The starting design was a 70-residue minibinder that laid two helices across a largely helical surface of SdpR, a transcriptional repressor from Bacillales. All structures and outcomes described here were computed, and no binding was measured.

Target sequence: MVNYYKRNLDQVFSVLSDPTRRSIIQELSKGEKTVKKLAEPFDMSLPAFSKHMKVLENAELVSFRKVGRYKYYYLHPQAFHEATKWLNDLESFWKSQLTSLEKYLLKEEKGGNNDDHNE

Starting binder sequence: GEEEEEEEEEESAEDLLYELLQIQDEMQKALEVAKKDPSKAKEVKEKIKRLLQKAGKFRKKLIKEIKKIL

Predicted complex (target, then binder):
């Protein structure tokens, strides 16, 4: 089994399960924004919105940089790329196991059939 | 009505991951059966093949969800 399953992976899928946080990430994929600008399309108080941002920041899915007195949040795509890699590695591992089983079965067939065989 | 039932509980990404991990566990157990009893290798291969196809559906949905937001 591929064994680099990490807390960040759990956090990626937990975030992907929340519609508000998915929408925030989608907005940030269009470019960096301040909290006020990000919050505009959401029907919630700014403190409630900031709790979502804190979850995303703690999961390392977003970061910010300061420009003057403003914080501009931007997407940090590394954890999403790692989650995609993990999903693909899982498939590759099991395809490899199927290949190994097939090779074993071909060897057993040749050992049994070819003993009878012909030349 | 307009909104028929509950609009369906579309599986969350966490639920899709859980299903994928359950299938992974089933495939691992099947592989161990073949290791302990090689006469079952053909049966186990077919089972893992079927399970991997099922896992592929969940894996593709998860990758699609990630790609949609990036």
């Amino acid at each position: 089994m591929v064994n680099y399953y990490k807390r960040n992976l759990d956090q990626v899928f937990s975030v992907l399960s929340d519609p508000t946080r998915r929408s925030i990430i989608q907005e940030l994929s269009k470019g960096e924004k301040t909290v006020k600008k990000l919050a505009e399309p959401f029907d919630m108080s700014l403190p409630a919105f900031s709790k979502h941002m804190k979850v995303l920041e703690n999961a390392e899915l977003v970061s910010f940089r300061k420009v003057g007195r403003y914080k501009y949040y931007y997407l940090h795509p590394q954890a999403f790329h790692e989650a995609t890699k993990w999903l693909n590695d899982l498939e590759s591992f099991w395809k490899s196991q199927l290949t190994s089983l097939e090779k074993y079965l071909l060897k057993e067939e040749k050992g049994g059939n070819n003993d009878d065989h012909n030349e | 009505g307009e909104e028929e039932e509950e609009e369906e509980e579309e599986e969350s990404a966490e639920d899709l991951l859980y299903e994928l991990l359950q299938i992974q566990d089933e495939m691992q157990k099947a592989l161990e059966v073949a290791k302990k009893d090689p006469s079952k290798a053909k049966e186990v291969k077919e089972k893992i093949k079927r399970l991997l196809q099922k896992a592929g559906k969940f894996r593709k949905k998860l990758i699609k969800e990630i790609k949609k937001i990036l």

The binder's first helix ran from target F13 and S17 past W86 to W94. Its second helix returned from target Y104 and L105, past L98 and L87, to F80. The interface was mostly nonpolar, with polar links such as a salt bridge between binder R59 and target E91. This design served as the first lead.

## Round 1

The binder edits were L to M at position 17 and K to Y at position 45. In simulations, the variant bound about as favorably as the current lead and was set aside. Binder L17 had touched target F13, and the flexible methionine also reached L9 and W86. The tyrosine kept the lysine's contacts with target L101 and L105 and added L98 and E102. Broader contact alone brought no clear gain.

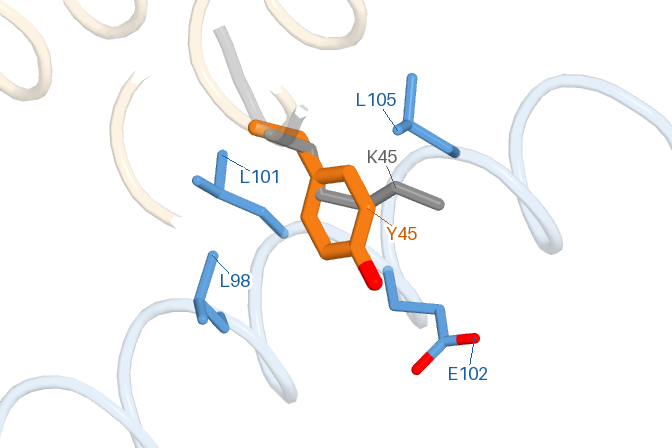
K to Y at position 45 is shown with target L98, L101, E102 and L105, with the old side chain gray, the new one orange and target residues blue. Throughout, dashed lines are the polar contacts of just the one model drawn; the text follows the consensus of the predictions, so the two can differ.

## Round 2

With L to G at position 17 and K to R at position 49, the binder's predicted hold loosened greatly. Arginine lay against target L98 as lysine had, but glycine only grazed target F13, and nearby binder A13 lost its backbone hydrogen bond to target S17. Glycine was the likelier cause, since it removes a nonpolar side chain and tends to destabilize helices.

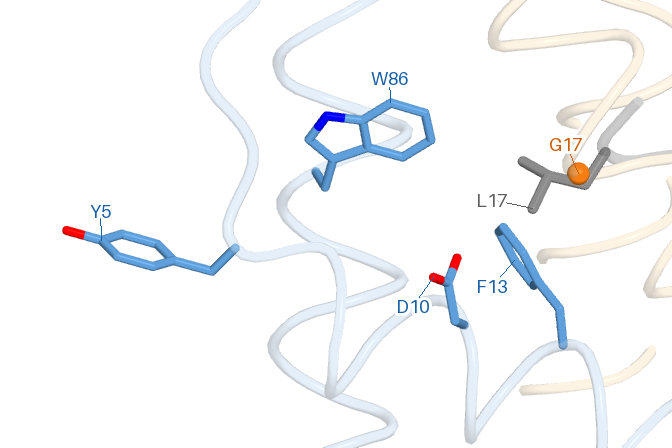
L to G at position 17 is shown with target Y5, D10, F13 and W86.

## Round 3

Changing P to V at position 38 and L to E at position 62 sent predicted binding far below that of the current lead. The proline had rested on target Y104, and the leucine on target F13 and L87. The variant could not be placed reliably, so its contacts were unknown. Burying a charged glutamate among nonpolar groups would plausibly be costly, though losing the loop proline may also have mattered.

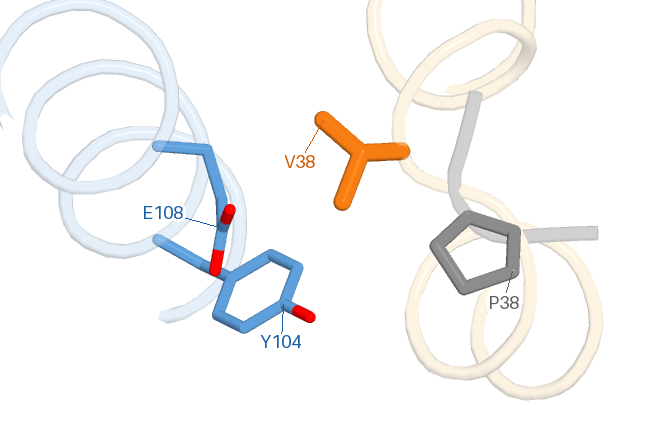
P to V at position 38 is shown with target Y104 and E108.

## Round 4

The next variant carried A to N at position 13 and K to L at position 68. Judged against the current lead, its modelled hold was looser. Asparagine stayed against target F13 and hydrogen-bonded to the backbone of L16, but binder positions 13 and 14 lost their backbone hydrogen bonds to target S17. Position 68 only brushed target Q26 either way, suggesting that the larger residue at 13 had unsettled the start of the helix.

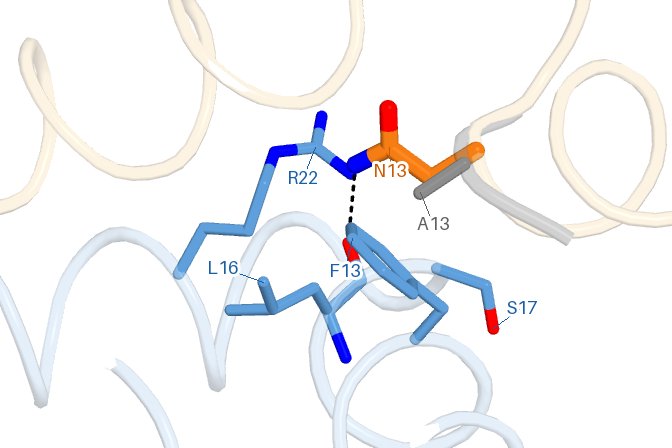
A to N at position 13 is shown with target F13, L16, S17 and R22.

## Round 5

Calculations indicated that L to H at position 31 with L to A at position 62 strongly disfavored complex formation. Binder L31 had lain against target W94 and Q97, and the model found no dependable arrangement for the variant. A second large loss on replacing binder L62 suggested that its bulk against target F13 and L87 mattered, although neither round isolated that edit.

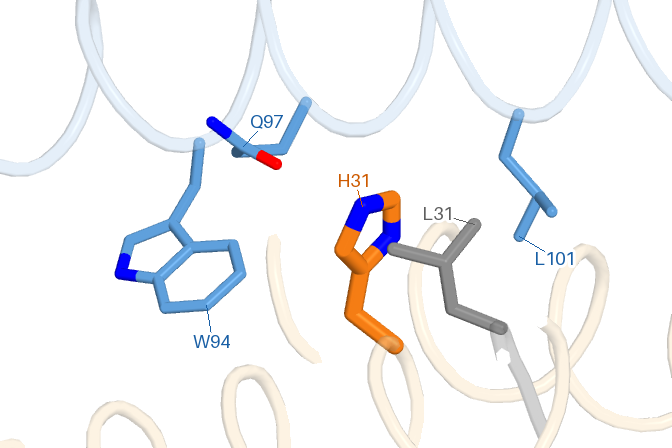
L to H at position 31 is shown with target W94, Q97 and L101.

## Round 6

By the model's reckoning, L to F at position 17 with K to R at position 42 made a stronger binder, which became the current lead. Where leucine had met only target F13, phenylalanine also reached L9, D10 and W86. Arginine retained the contact with target L105 and added a salt bridge to E109.

Methionine had reached much of the same patch without a clear gain, so a rigid aromatic ring may have fitted better against target F13 and W86. The new charge pair could equally have contributed, and both edits were carried forward.

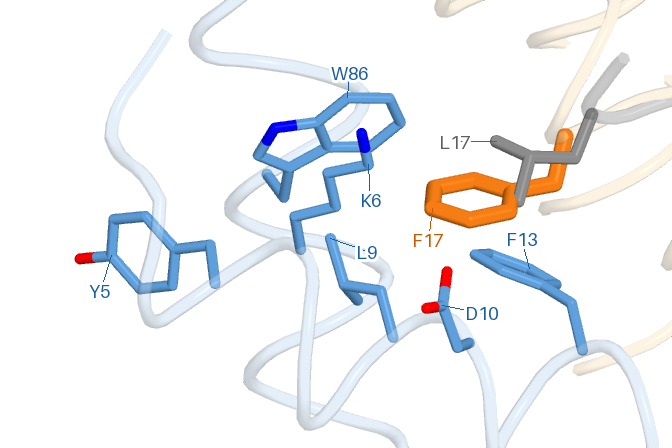
L to F at position 17 is shown with target L9, D10, F13 and W86.

## Round 7

In simulations, a variant with Q to S at position 28 and L to R at position 31 bound about as favorably as the current lead, which stayed in place. Both positions still touched target W94, and arginine added a hydrogen bond to target Q97. Its long aliphatic stem probably stood in for leucine.

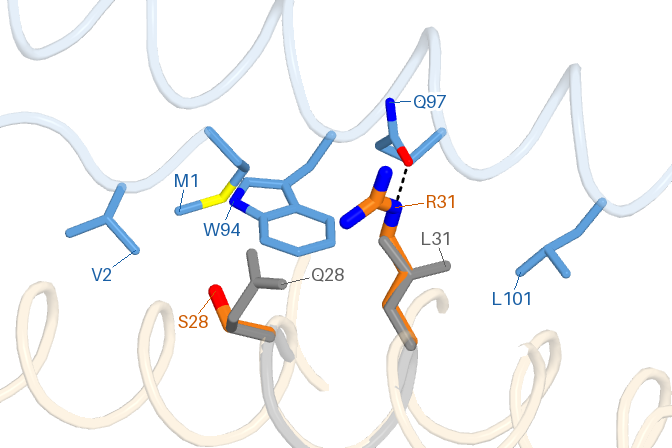
Q to S at position 28 and L to R at position 31 are shown with target W94, Q97 and L101.

## Round 8

With Y to K at position 18 and M to Q at position 27, the predicted hold was essentially unchanged, and neither edit was kept. The tyrosine's hydrogen bond to target D10 disappeared, while glutamine preserved methionine's contact with target W94 and hydrogen-bonded to it. The changes may have offset each other, or both may have been minor.

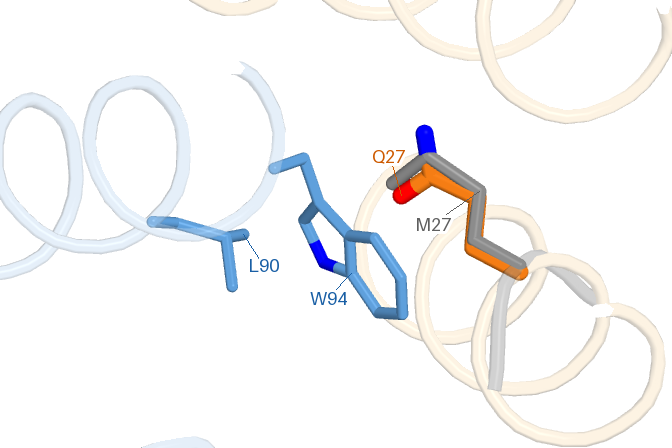
M to Q at position 27 is shown with target L90 and W94.

## Round 9

Changing L to Y at position 21 and A to M at position 34 brought predicted binding down. Methionine reached target L101 and Y104, where alanine had hardly met L101. Tyrosine, however, gave up leucine's contact with target W86 and found no lasting replacement. The larger, more polar ring may have fitted poorly there.

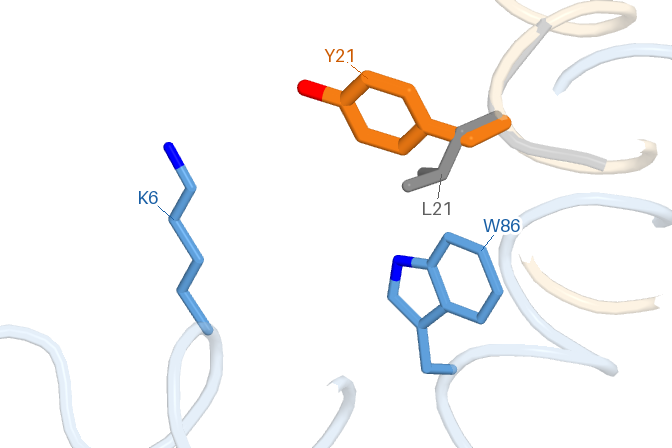
L to Y at position 21 is shown with target K6 and W86.

## Round 10

The edits were L to F at position 52 and L to K at position 70. Against the current lead, the computed hold was looser. Phenylalanine extended leucine's contacts from target W94 and K95 to E91 and L98, while binder K49 lost touch with that same L98. At position 70, lysine abandoned target F80. Either crowding at 52 or lost nonpolar packing at 70 could explain the decline.

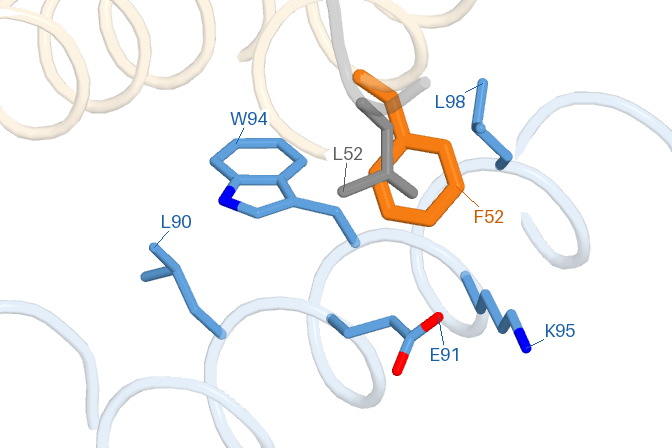
L to F at position 52 is shown with target E91, W94, K95 and L98.

## Round 11

Calculations indicated that F to Y at position 58 with I to V at position 69 favored complex formation, and this variant became the current lead. Position 58 had no persistent target contact before or after. Valine kept isoleucine's contacts with target L16 and I25, exchanged F80 for R22, and gained a backbone hydrogen bond to S29. The smaller side chain may have let the helix end settle differently, though an indirect effect of the tyrosine remained possible.

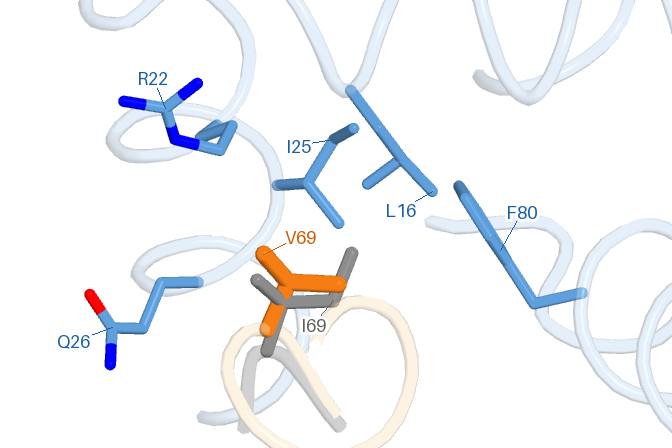
I to V at position 69 is shown with target L16, R22, I25, Q26 and F80.

## Round 12

In simulations, K to F at position 45 with L to N at position 52 left binding about as favorable as before, and the lead was retained. Phenylalanine traded lysine's salt bridge with target E102 for added packing against L98. Asparagine shifted from target W94 and K95 to L98, and binder R59 lost its polar links to target N88 and E91. These exchanges carried little apparent net cost.

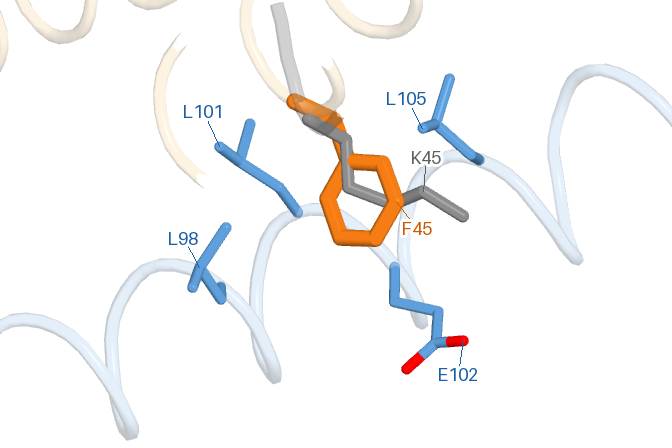
K to F at position 45 is shown with target L98, L101, E102 and L105.

## Round 13

With Q to M at position 24 and M to T at position 27, the modelled hold loosened. Position 24 kept target L90 but lost W94, and the short threonine no longer reached W94 either. Binder Q28 and L31 also left that tryptophan, although binder L20 gained contact with it. Uncovering much of its broad ring was a plausible cause.

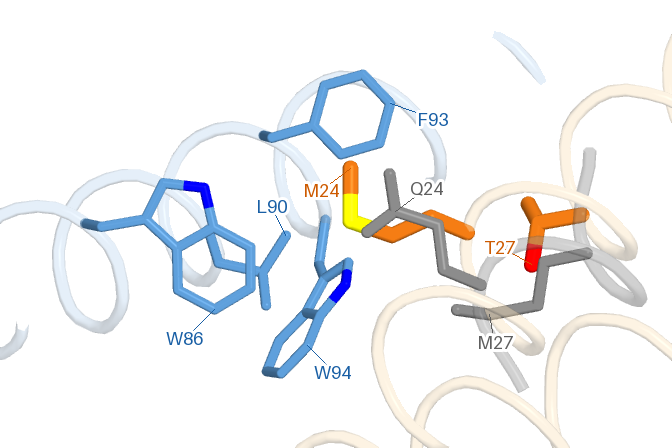
Q to M at position 24 and M to T at position 27 are shown with target W86, L90, F93 and W94.

## Round 14

Changing S to T at position 12 and K to F at position 45 left predicted binding flat, so neither edit was adopted. Threonine packed against and hydrogen-bonded to target S17, which serine had only skimmed. Phenylalanine again gained target L98 at the expense of the E102 salt bridge, suggesting that position 45 could use either charge or nonpolar bulk.

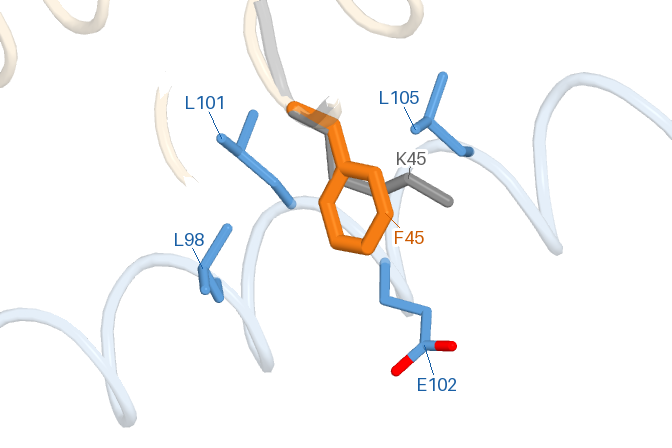
K to F at position 45 is shown beside target L98, L101, E102 and L105.

## Round 15

A variant with L to N at position 52 and R to I at position 59 had a computed hold neither clearly firmer nor looser than the current lead's, and was set aside. Asparagine again left target W94 and K95 for L98. Isoleucine preserved packing against target L87 and E91 without arginine's hydrogen bond or salt bridge. Those links appeared dispensable, perhaps because water competes for polar groups at an interface.

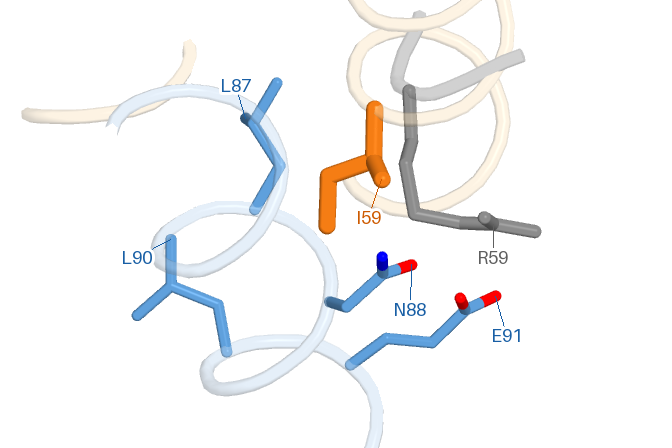
R to I at position 59 is shown with target L87, N88, L90 and E91.

## Round 16

Calculations indicated that I to V at position 48 with I to L at position 66 disfavored complex formation. Valine kept target L98 but lost W94. Leucine added target L16, A83 and T84 to the existing F13 and F80 contacts, yet binder V69 lost its backbone hydrogen bond to target S29. Reduced bulk at 48 or a displaced helix end may have outweighed the added contact.

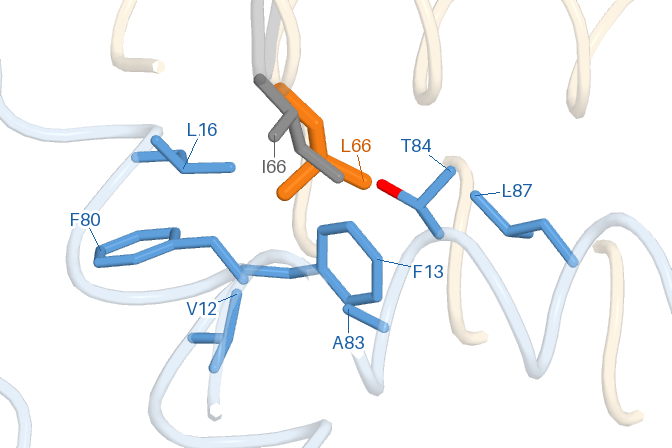
I to L at position 66 is shown with target F13, L16, F80, A83 and T84.

## Round 17

By the model's reckoning, Y to K at position 18 with I to L at position 48 gave about as good a binder as the current lead, which was kept. Tyrosine had only glanced off target D10 in this lead, so lysine's lack of contact probably cost little. Leucine, the same size as isoleucine, retained target W94 while releasing L98.

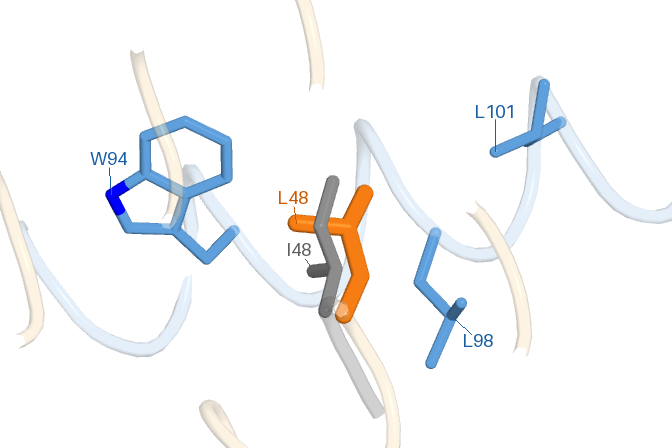
I to L at position 48 is shown with target W94, L98 and L101.

## Round 18

In simulations, a variant with E to R at position 14 and I to L at position 48 bound about as favorably as the current lead and did not replace it. Arginine preserved glutamate's contacts with target S14 and S17 and added a salt bridge to D10. Leucine now only skirted target W94, L98 and L101. The bridge may have compensated, or close target contact at 48 may have been unnecessary.

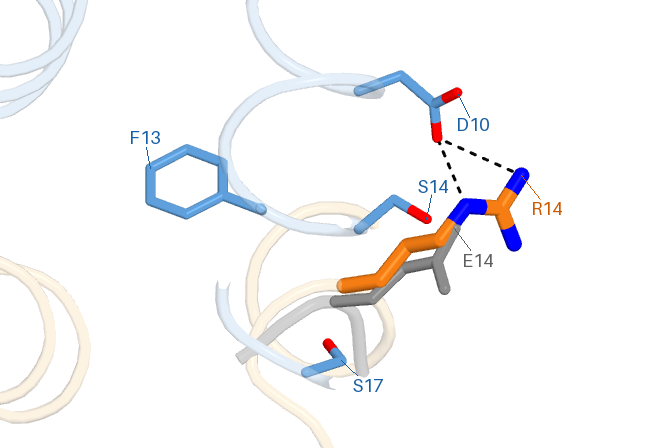
E to R at position 14 is shown with target D10, F13, S14 and S17.

## Round 19

With R to M at position 59 and V to N at position 69, the predicted hold loosened. Methionine lay against target L87, L90 and E91 without arginine's polar links. Asparagine touched target L16 and F80 but lost R22, I25 and the backbone hydrogen bond to S29. Since a nonpolar residue at 59 had been tolerated earlier, the polar residue at 69 was the likelier cause.

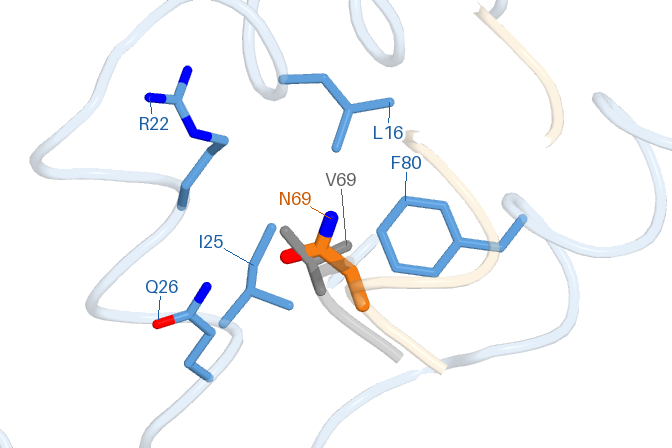
V to N at position 69 is shown with target L16, R22, I25, Q26 and F80.

## What the predictions favored

The best design came from round 11 and was predicted to bind far better than the start. It carried L to F at position 17, K to R at position 42, F to Y at position 58 and I to V at position 69.

Final binder sequence: GEEEEEEEEEESAEDLFYELLQIQDEMQKALEVAKKDPSKAREVKEKIKRLLQKAGKYRKKLIKEIKKVL

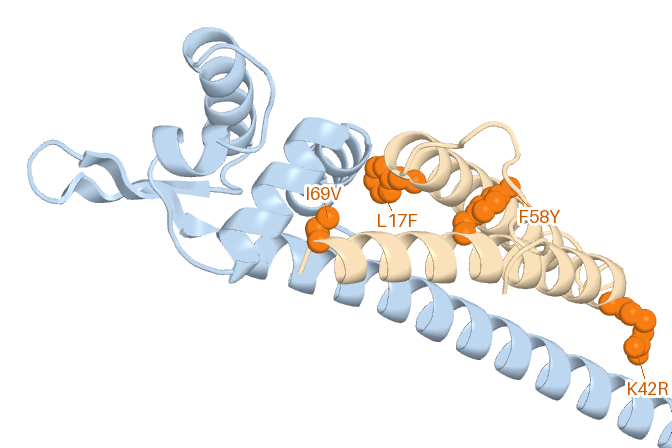
The final complex is shown with the target pale blue, the binder pale orange and the side chains that differ from the start as orange spheres.

The predictions favored well-fitted nonpolar side chains around target F13, F80, W86 and L87: on the binder, phenylalanine at 17, leucine at 21, 62 and 70, and isoleucine at 66. They also favored a small residue at 13, valine at 69, arginine at 42 near target E109, and side chains at 24 and 27 that stayed against target W94. Because edits came in pairs, each preference remained an inference.

Binder position 45 tolerated lysine or an aromatic ring, 48 accepted isoleucine or leucine, and 59 did not appear to need a charge. The predictions argued against glycine at 17, a charged or very small residue at 62, polar replacements at 69 or 70, and edits that drew the first helix away from target W94. Extra contacts often brought no predicted gain, and preserving the fit against the target's nonpolar surface appeared to matter more.